# Changing a nanobody against a bacterial alpha/beta hydrolase

The target was a bacterial alpha/beta hydrolase, or possibly one domain of it.

Target sequence: MNGMMKSISALCLTFCLNIVYAQTPEKVIDIPTRPGVMQRILVLTPPAPKAAVILLAGGHGGLQISSDGAIHWGRDNFLVRTRQLFAHQGLLVVLVDAPSDRLSPPFLRGFRQTPEHLTDIKTIIAWTRGQTKTPVWLAGTSRGTQSAAFVATQLQPPDGPDGLALTSTILVDSDGPSVLSMPMDTLRIPVLVAHHEQDGCRLCSFSLTSNLMDKLRDAPRKQLISFTGGDDVGDACNARAHHGFNGLDNDVVGKMSNWMLAN

Starting nanobody, numbered sequentially along the chain: QVQLQESGGGLVQPGGSLRLSCAASGRSIKGYAMSWFRQAPGKEREFVAVARSSSSSKFYADSVQGRFTVSRDDAKNTVYLQMNSLKPEDTAVYYCAIMRENSEVDDDEYWGQGTQVTVSS

A model of the two together, with the target as the first chain:
Amino acid sequence: MNGMMKSISALCLTFCLNIVYAQTPEKVIDIPTRPGVMQRILVLTPPAPKAAVILLAGGHGGLQISSDGAIHWGRDNFLVRTRQLFAHQGLLVVLVDAPSDRLSPPFLRGFRQTPEHLTDIKTIIAWTRGQTKTPVWLAGTSRGTQSAAFVATQLQPPDGPDGLALTSTILVDSDGPSVLSMPMDTLRIPVLVAHHEQDGCRLCSFSLTSNLMDKLRDAPRKQLISFTGGDDVGDACNARAHHGFNGLDNDVVGKMSNWMLAN
Amino acid sequence: QVQLQESGGGLVQPGGSLRLSCAASGRSIKGYAMSWFRQAPGKEREFVAVARSSSSSKFYADSVQGRFTVSRDDAKNTVYLQMNSLKPEDTAVYYCAIMRENSEVDDDEYWGQGTQVTVSS
């Protein structure tokens, strides 16, 4: 007696939650930055943005964004592929392409620490401040950390960003100074460092992230968030390796966005 | 070491067609993006087309969309550019390039020597 319950099943419908969010519309904008030079950006504006984030991709940085918004290189780059996830967290997203005088190889290689690059990114920061009255963040991944960190060390708010996020950071000199070789001790903005513990990219060893954290002496708020797990596919510096947080997109973006939005 | 050899360039009248080939040696093109770029005299090198391996996607510069077709034969280690309805503005040296798909540090990038295309009436 009583052995038989009704299992209400919770019929369980485990949805495997491939939640299909309505995508935030993506708009291509060209901004004049230097005489005769246009800087293309791809902009995602969620309702009532809580902050803005300017995304600086790794690799050569030439995303080859066409006028209809198609991205012809770097679709799998961590910050490129997660742009919609940042927008779903309530961030106005600005994805940065190469400027019009860098639309072929070597693209941004050798350019990320030049006065010209500084001018281009400063102009994007100013444009972004015109779109929203919220804090403006720079976020860089891999080679894009050389752009984001350089700009943040050379400018102060409002010309520079209100915060800096660095993922899979370049920590060994290559095609310009590593982030460790920059004056990171002068930063007086919040700094987030996100890194996979098994990042196999030779420029980006997790073991060097403690040296970066030690250099952030004047940052009013700083944190290293480390990650494990996911998948490791292809070359160690590939977007589908641990270097690109393969398999961890929601967790990494969620933790980054929560940190950027915190007091 | 990767070597890329372009061929098939030449002189053609406006409205004509050419087919460029790029044969790779020293490495399989499987898993790599194969791209075409061009450089006219006194101009910067510009993107023309890309054939991706992982997604089978093909993309074109706006100036050639609908006139050019990129294709690849991974078994022959070769990429092609079919150029139709050629215009004088298409006159350039055409370069083949191989790049790692999805590299975050862009460590591997190789170029061919180029082949001249001249569109002249």

All structures and binding outcomes here were computed, not measured.

## The CDR3 loop

The first mutant combined Val105Ala and Glu109Phe in CDR3, and its predicted binding was much stronger. The starting nanobody had no reliable modelled position on the target, but this one did. Ala105 hydrogen-bonded through its backbone to the target's Ser142 and Arg143 and rested against Cys237, while Phe109 lay on the target's Pro105 and Pro106. Aromatic rings stack well on proline, and a small side chain may let the backbone approach closely, though the two effects could not be separated. This mutant became the parent sequence.

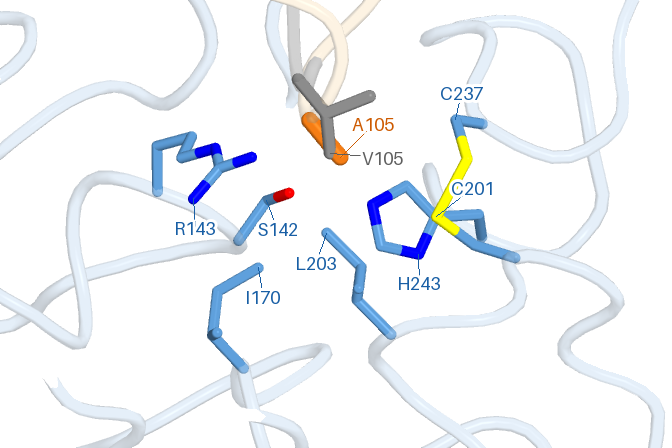
Val105Ala near the target's Ser142, Arg143 and Cys237, with the old side chain in gray, the new one in orange and target residues in blue. The close-ups each come from a single predicted structure, whose polar contacts are dashed; a bond that most other predictions lack is treated as absent in the text.

Glu101Leu with Glu104Gln gave a far poorer predicted binder. Position 101 only grazed the target's Asn238 with either side chain. Gln104 kept the glutamate's hydrogen bonds to the target's Gly59, Phe78, Ser142, Arg143 and Cys237, and added packing against His243. These contacts did not explain the loss, and the parent sequence stood.

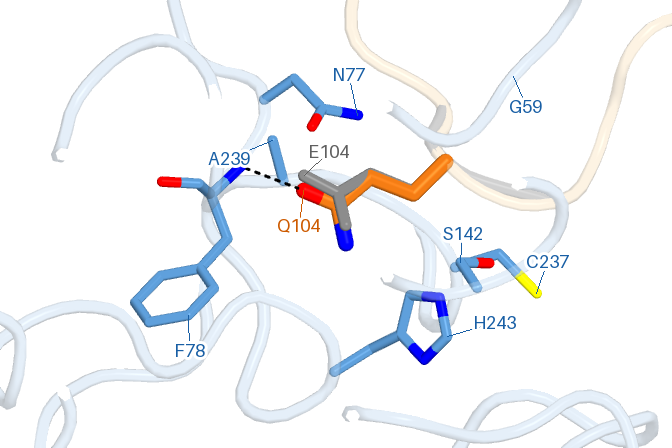
Glu104Gln among the target's Gly59, Asn77, Phe78 and His243.

Arg100Val and Asp107Asn together were predicted to be harmful. Position 100 was marginal to the interface before and after, but Asp107 had formed salt bridges with the target's Arg109 and Arg143. Neutral asparagine replaced them with hydrogen bonds to the target's His60 backbone and Asp175. Losing the charge pairing probably cost more than was gained by removing a negative charge near Asp175.

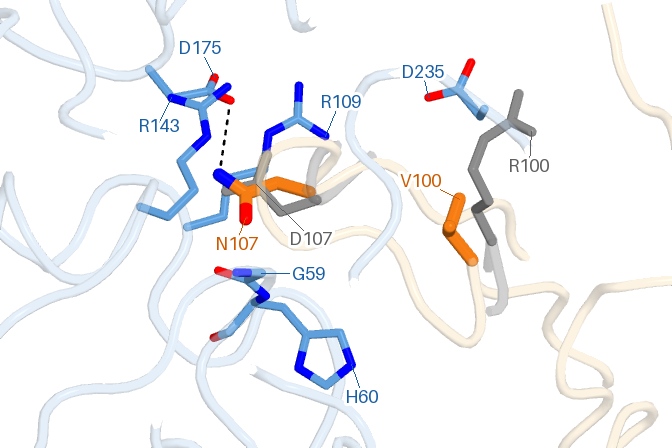
Asp107Asn and Arg100Val, with the target's His60, Arg109, Arg143 and Asp175.

Predicted binding was much weaker with Phe59Ser, in CDR2, and Asp107Lys. Ser59 still touched the target's His72 and added a hydrogen bond to it. Lys107, however, lost the salt bridges and put a positive charge beside the target's Arg109. The backbone bonds from binder position 104 to the target's Arg143, and from 105 to Ser142, also disappeared, suggesting that the charge reversal disturbed the neighboring loop.

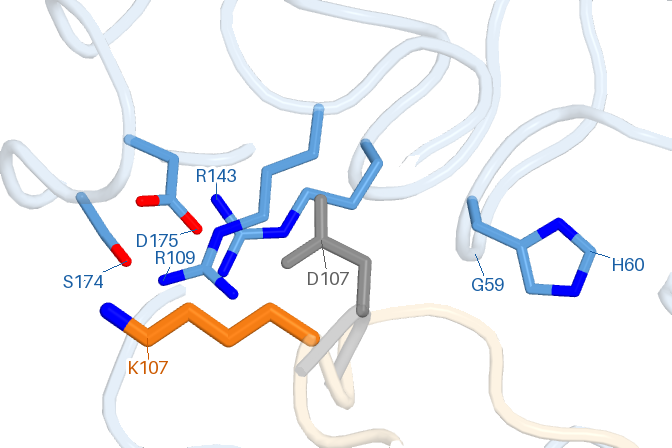
Asp107Lys beside the target's Arg109, Arg143 and Asp175.

The next mutant, Asn102Gly with the reversions Ala105Val and Phe109Glu, was predicted to destabilize the complex greatly. Gly102 kept a backbone bond to the target's Ala239 but lost the asparagine's hydrogen bond to Asp76. Val105 packed against more of the target, including Leu203, yet lost the bond to Ser142, perhaps because its branches held the backbone away. Glu109 traded the proline contacts for a salt bridge with the target's Arg109, which evidently did not make up for the combined losses.

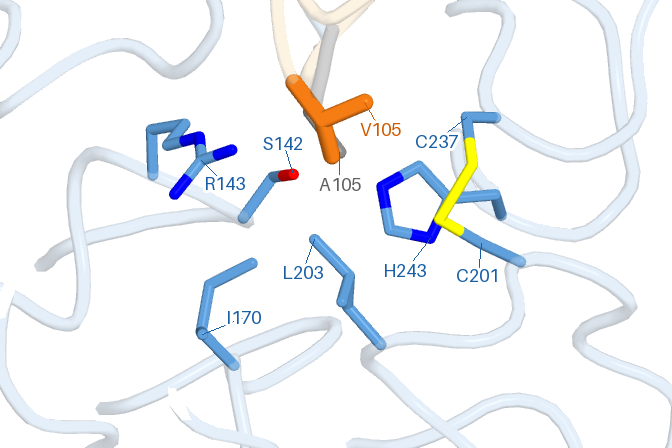
Ala105Val near the target's Ser142, Arg143, Leu203 and Cys237.

## The face around the target's His72, Trp73 and prolines

Pairing Arg52Ser in CDR2 with Phe109Glu made predicted binding far weaker. In the parent sequence, Arg52 had reached the backbone of the target's His72, and Phe109 had covered Pro105 and Pro106. The mutant could not be placed reliably, so it had no new contacts to interpret. Serine was probably too short for the first role and glutamate too polar for the second.

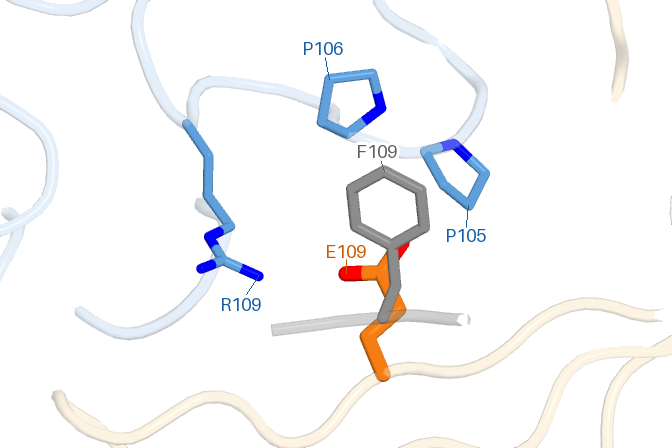
Phe109Glu, with the target's Pro105, Pro106 and Arg109.

Ile29Phe in CDR1 and Met99Phe in CDR3 were predicted to be helpful as a pair. Neither residue at 29 made lasting contact with the target. Phe99 kept the methionine's packing against the target's His60, Trp73 and Phe107 and also reached Pro105, so a broad, rigid ring plausibly suited this ring-rich patch. Elsewhere, the binder's Phe47 met the target's Trp73 and its Phe59 met Gln64, although its Asp108 lost a salt bridge to Arg109. An indirect contribution from Phe29 remained possible, and both changes entered the parent sequence.

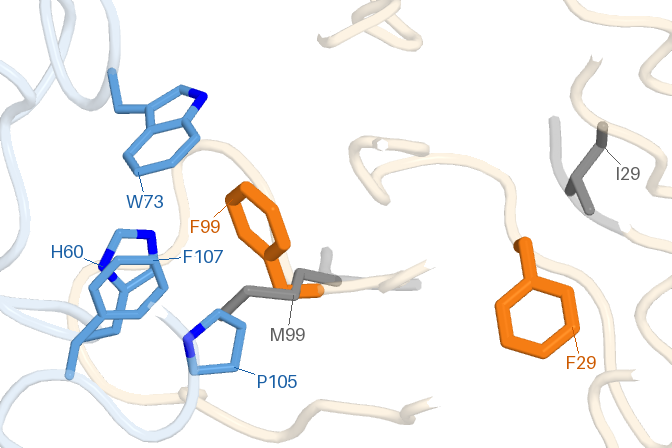
Met99Phe and Ile29Phe, with the target's His60, Trp73, Pro105 and Phe107.

## The middle of CDR3 and its surroundings

Asn102Ser plus Ser103Val produced a much poorer predicted binder. Ser102 retained the backbone bond to the target's Ala239 and hydrogen-bonded to Asp76. Val103, having no hydroxyl, gave up the serine's bond to the backbone of the target's Cys237 and leaned on Trp73 instead. The binder's Phe47, Phe59 and Phe99 each lost some packing, which suggested a shift extending beyond the changed residues.

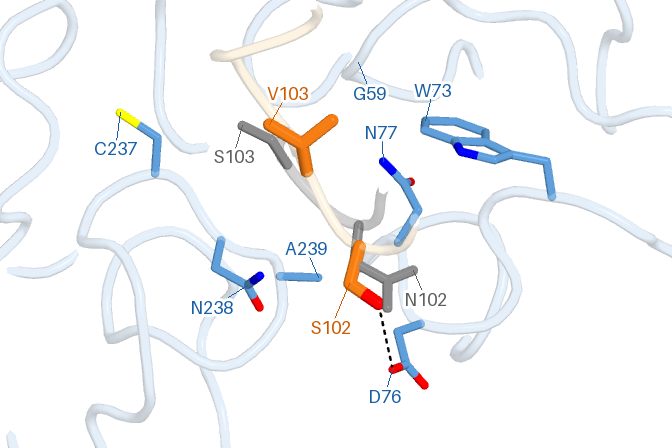
Asn102Ser and Ser103Val near the target's Trp73, Asp76, Cys237 and Ala239.

With Phe59Leu and Asn102Gln, predicted binding was weaker. Leu59 still touched the target's His72 but no longer reached Gln64. Gln102 preserved the backbone bond to the target's Ala239 while losing contact with Asp76. Both changes were chemically conservative, so size and shape were the likely problem.

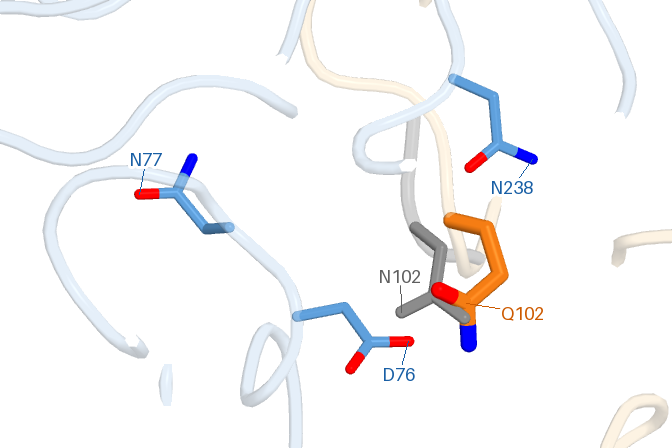
Asn102Gln beside the target's Asp76, Asn77 and Asn238.

Ser103Thr and Phe109Trp were jointly predicted to be very harmful. Despite keeping a hydroxyl, Thr103 lost the bond to the target's Cys237. It made backbone bonds to Gly59 and Asn77 instead and packed against Trp73 and Gly74. Trp109 touched the same target residues as phenylalanine: Pro105, Pro106 and Arg109. Meanwhile the binder's Phe47, Asp107 and Trp111 lost packing, so the added bulk may have displaced contacts elsewhere.

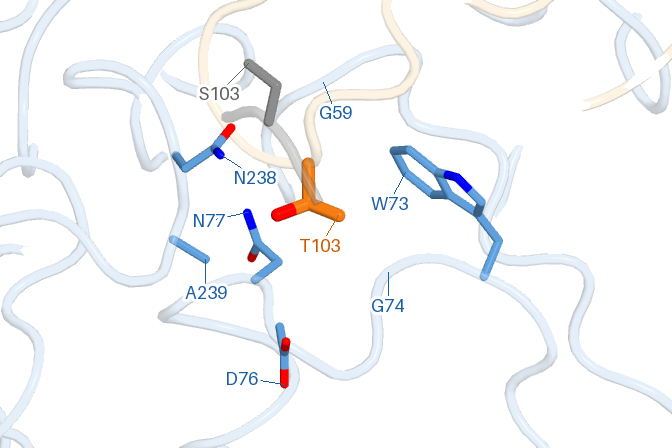
Ser103Thr among the target's Gly59, Trp73, Gly74 and Asn77.

The mutant carrying Glu101Gln and Phe109Leu was also a far poorer predicted binder. Position 101 went from no lasting contact to brushing the target's Asn238. Leu109 stayed on the prolines but lost the target's Arg109, and the binder's Phe47 and Phe59 came away from Trp73 and Gln64, respectively. Hydrophobicity alone may not have been enough at binder position 109, where a flat ring could lie against both proline and arginine.

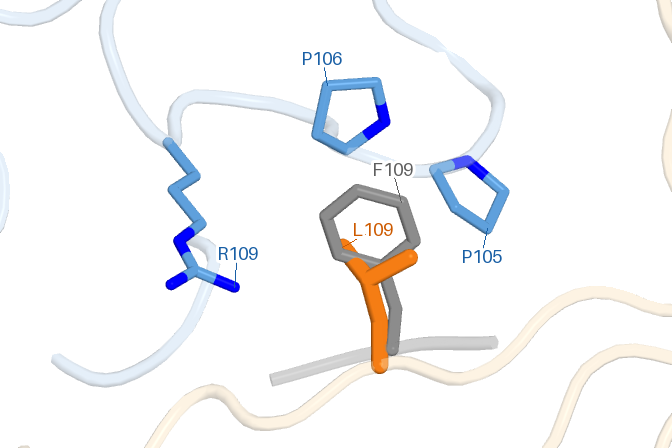
Phe109Leu against the target's Pro105, Pro106 and Arg109.

Ala105Gly with Phe109Trp was predicted to destabilize the complex substantially. Gly105 kept its bonds to the target's Ser142 and Arg143 and exchanged packing on Cys237 for a backbone bond, but glycine also tends to loosen a loop. Trp109 lost the target's Pro105 this time, and the binder's Asp107 lost its salt bridge to Arg143. As in the earlier Trp109 mutant, Asp107 stopped packing on the target's Arg109, hinting that the larger ring unsettled this corner.

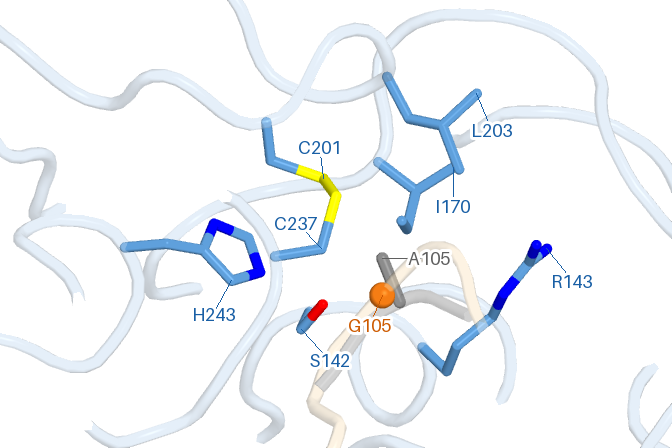
Ala105Gly near the target's Ser142, Arg143 and Cys237.

## CDR2 and the polar contacts of CDR3

Predicted binding was weaker for the combination of Arg52Asp, Asn102His and Glu104Asp. Asp52 removed a positive charge near the target's Arg75, but also lost the bond to His72. His102 no longer touched the target's Asp76. Asp104 kept the backbone bonds and gained a hydrogen bond to the target's Asn77, yet appeared too short to reach Phe78 or His243. Any of these losses could have contributed.

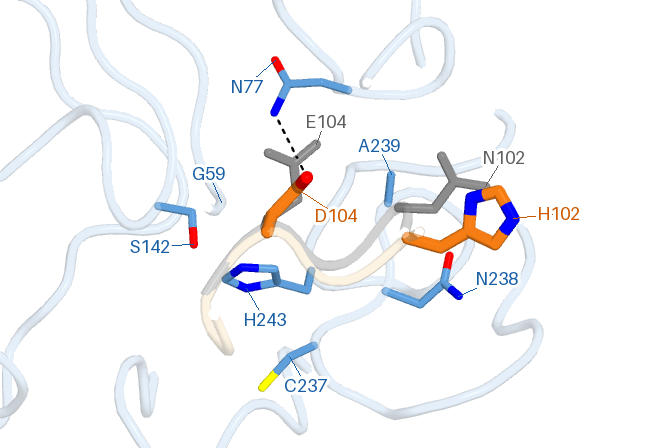
Glu104Asp and Asn102His, with the target's Gly59, Asn77, Ala239 and His243.

Arg52Lys, Glu101Leu and Glu104Gln together were predicted to stabilize the complex. Lys52 preserved the bond to the target's His72 backbone and, though still positive, no longer sat close to Arg75. Leu101 packed on the target's Trp73, where glutamate had made no lasting contact, and Gln104 reproduced the contacts of Glu104.

The two CDR3 changes had been predicted to be very harmful earlier, when Leu101 did not reach Trp73. Lys52 and the inherited Phe29 and Phe99 were the differences, so the pair's value apparently depended on its surroundings. All three changes were carried into the parent sequence.

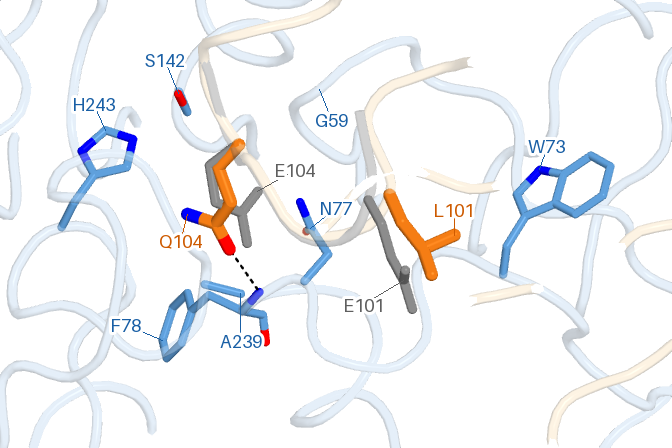
Glu104Gln and Glu101Leu, with the target's Trp73, Asn77, Phe78 and His243.

Arg100Ile, Asp106Ser and Asp107Ser made for much weaker predicted binding. Arg100 had only skimmed the target, but Asp106 had formed a salt bridge with the target's Arg202, and Asp107 had paired with Arg109 and Arg143. The mutant had no dependable modelled position. Losing both negative charges was the likeliest cause, and the parent sequence was kept.

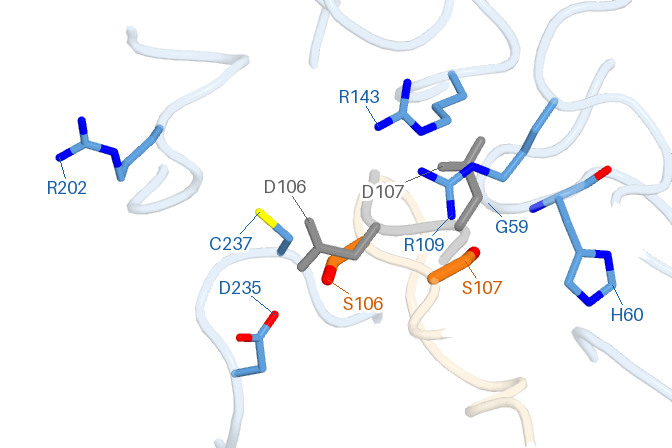
Asp107Ser and Asp106Ser, with the target's Arg109, Arg143 and Arg202.

## The whole interface

The best design carried Ile29Phe, Arg52Lys, Met99Phe, Glu101Leu, Glu104Gln, Val105Ala and Glu109Phe. It was a far better predicted binder than the start, with a confidently modelled interface.

Final sequence: QVQLQESGGGLVQPGGSLRLSCAASGRSFKGYAMSWFRQAPGKEREFVAVAKSSSSSKFYADSVQGRFTVSRDDAKNTVYLQMNSLKPEDTAVYYCAIFRLNSQADDDFYWGQGTQVTVSS

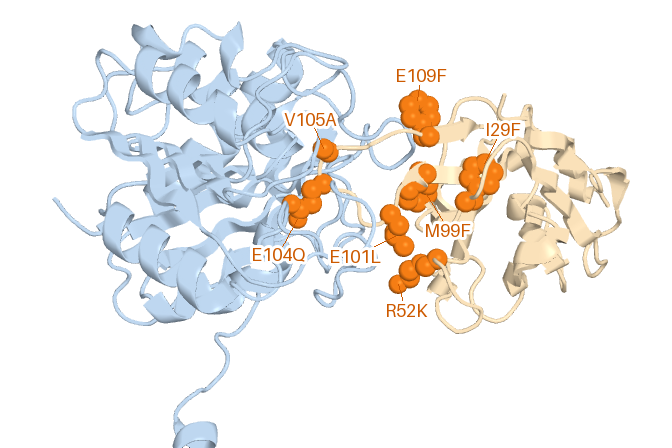
The final complex, with the target in pale blue, the binder in pale orange and side chains that differ from the start as orange spheres.

The predictions favored a CDR3 whose backbone at 102, 104 and 105 bonded to the target's Gly59, Ser142, Arg143, Cys237 and Ala239. That stretch did best with Asn102, Ser103, a glutamine or glutamate long enough at 104 to reach the target's Phe78, and a small alanine at 105. Aspartates at 106 and 107 suited the target's arginines.

Around this polar core, the predictions favored nonpolar packing: Phe99 and Leu101, supported by Phe47 and Val50, on the target's Trp73, and Phe109, with the framework's Phe37 and Trp111, at the prolines. In CDR2, they favored Phe59 and a long side chain such as Lys52 at the target's His72.

Since changes always came in groups, the warnings are inferences. The predictions argued against removing or reversing the charge at binder position 107, branching at 103, valine or glycine at 105, short side chains at 52, and replacing Asn102, Phe59 or Phe109, even with close chemical relatives.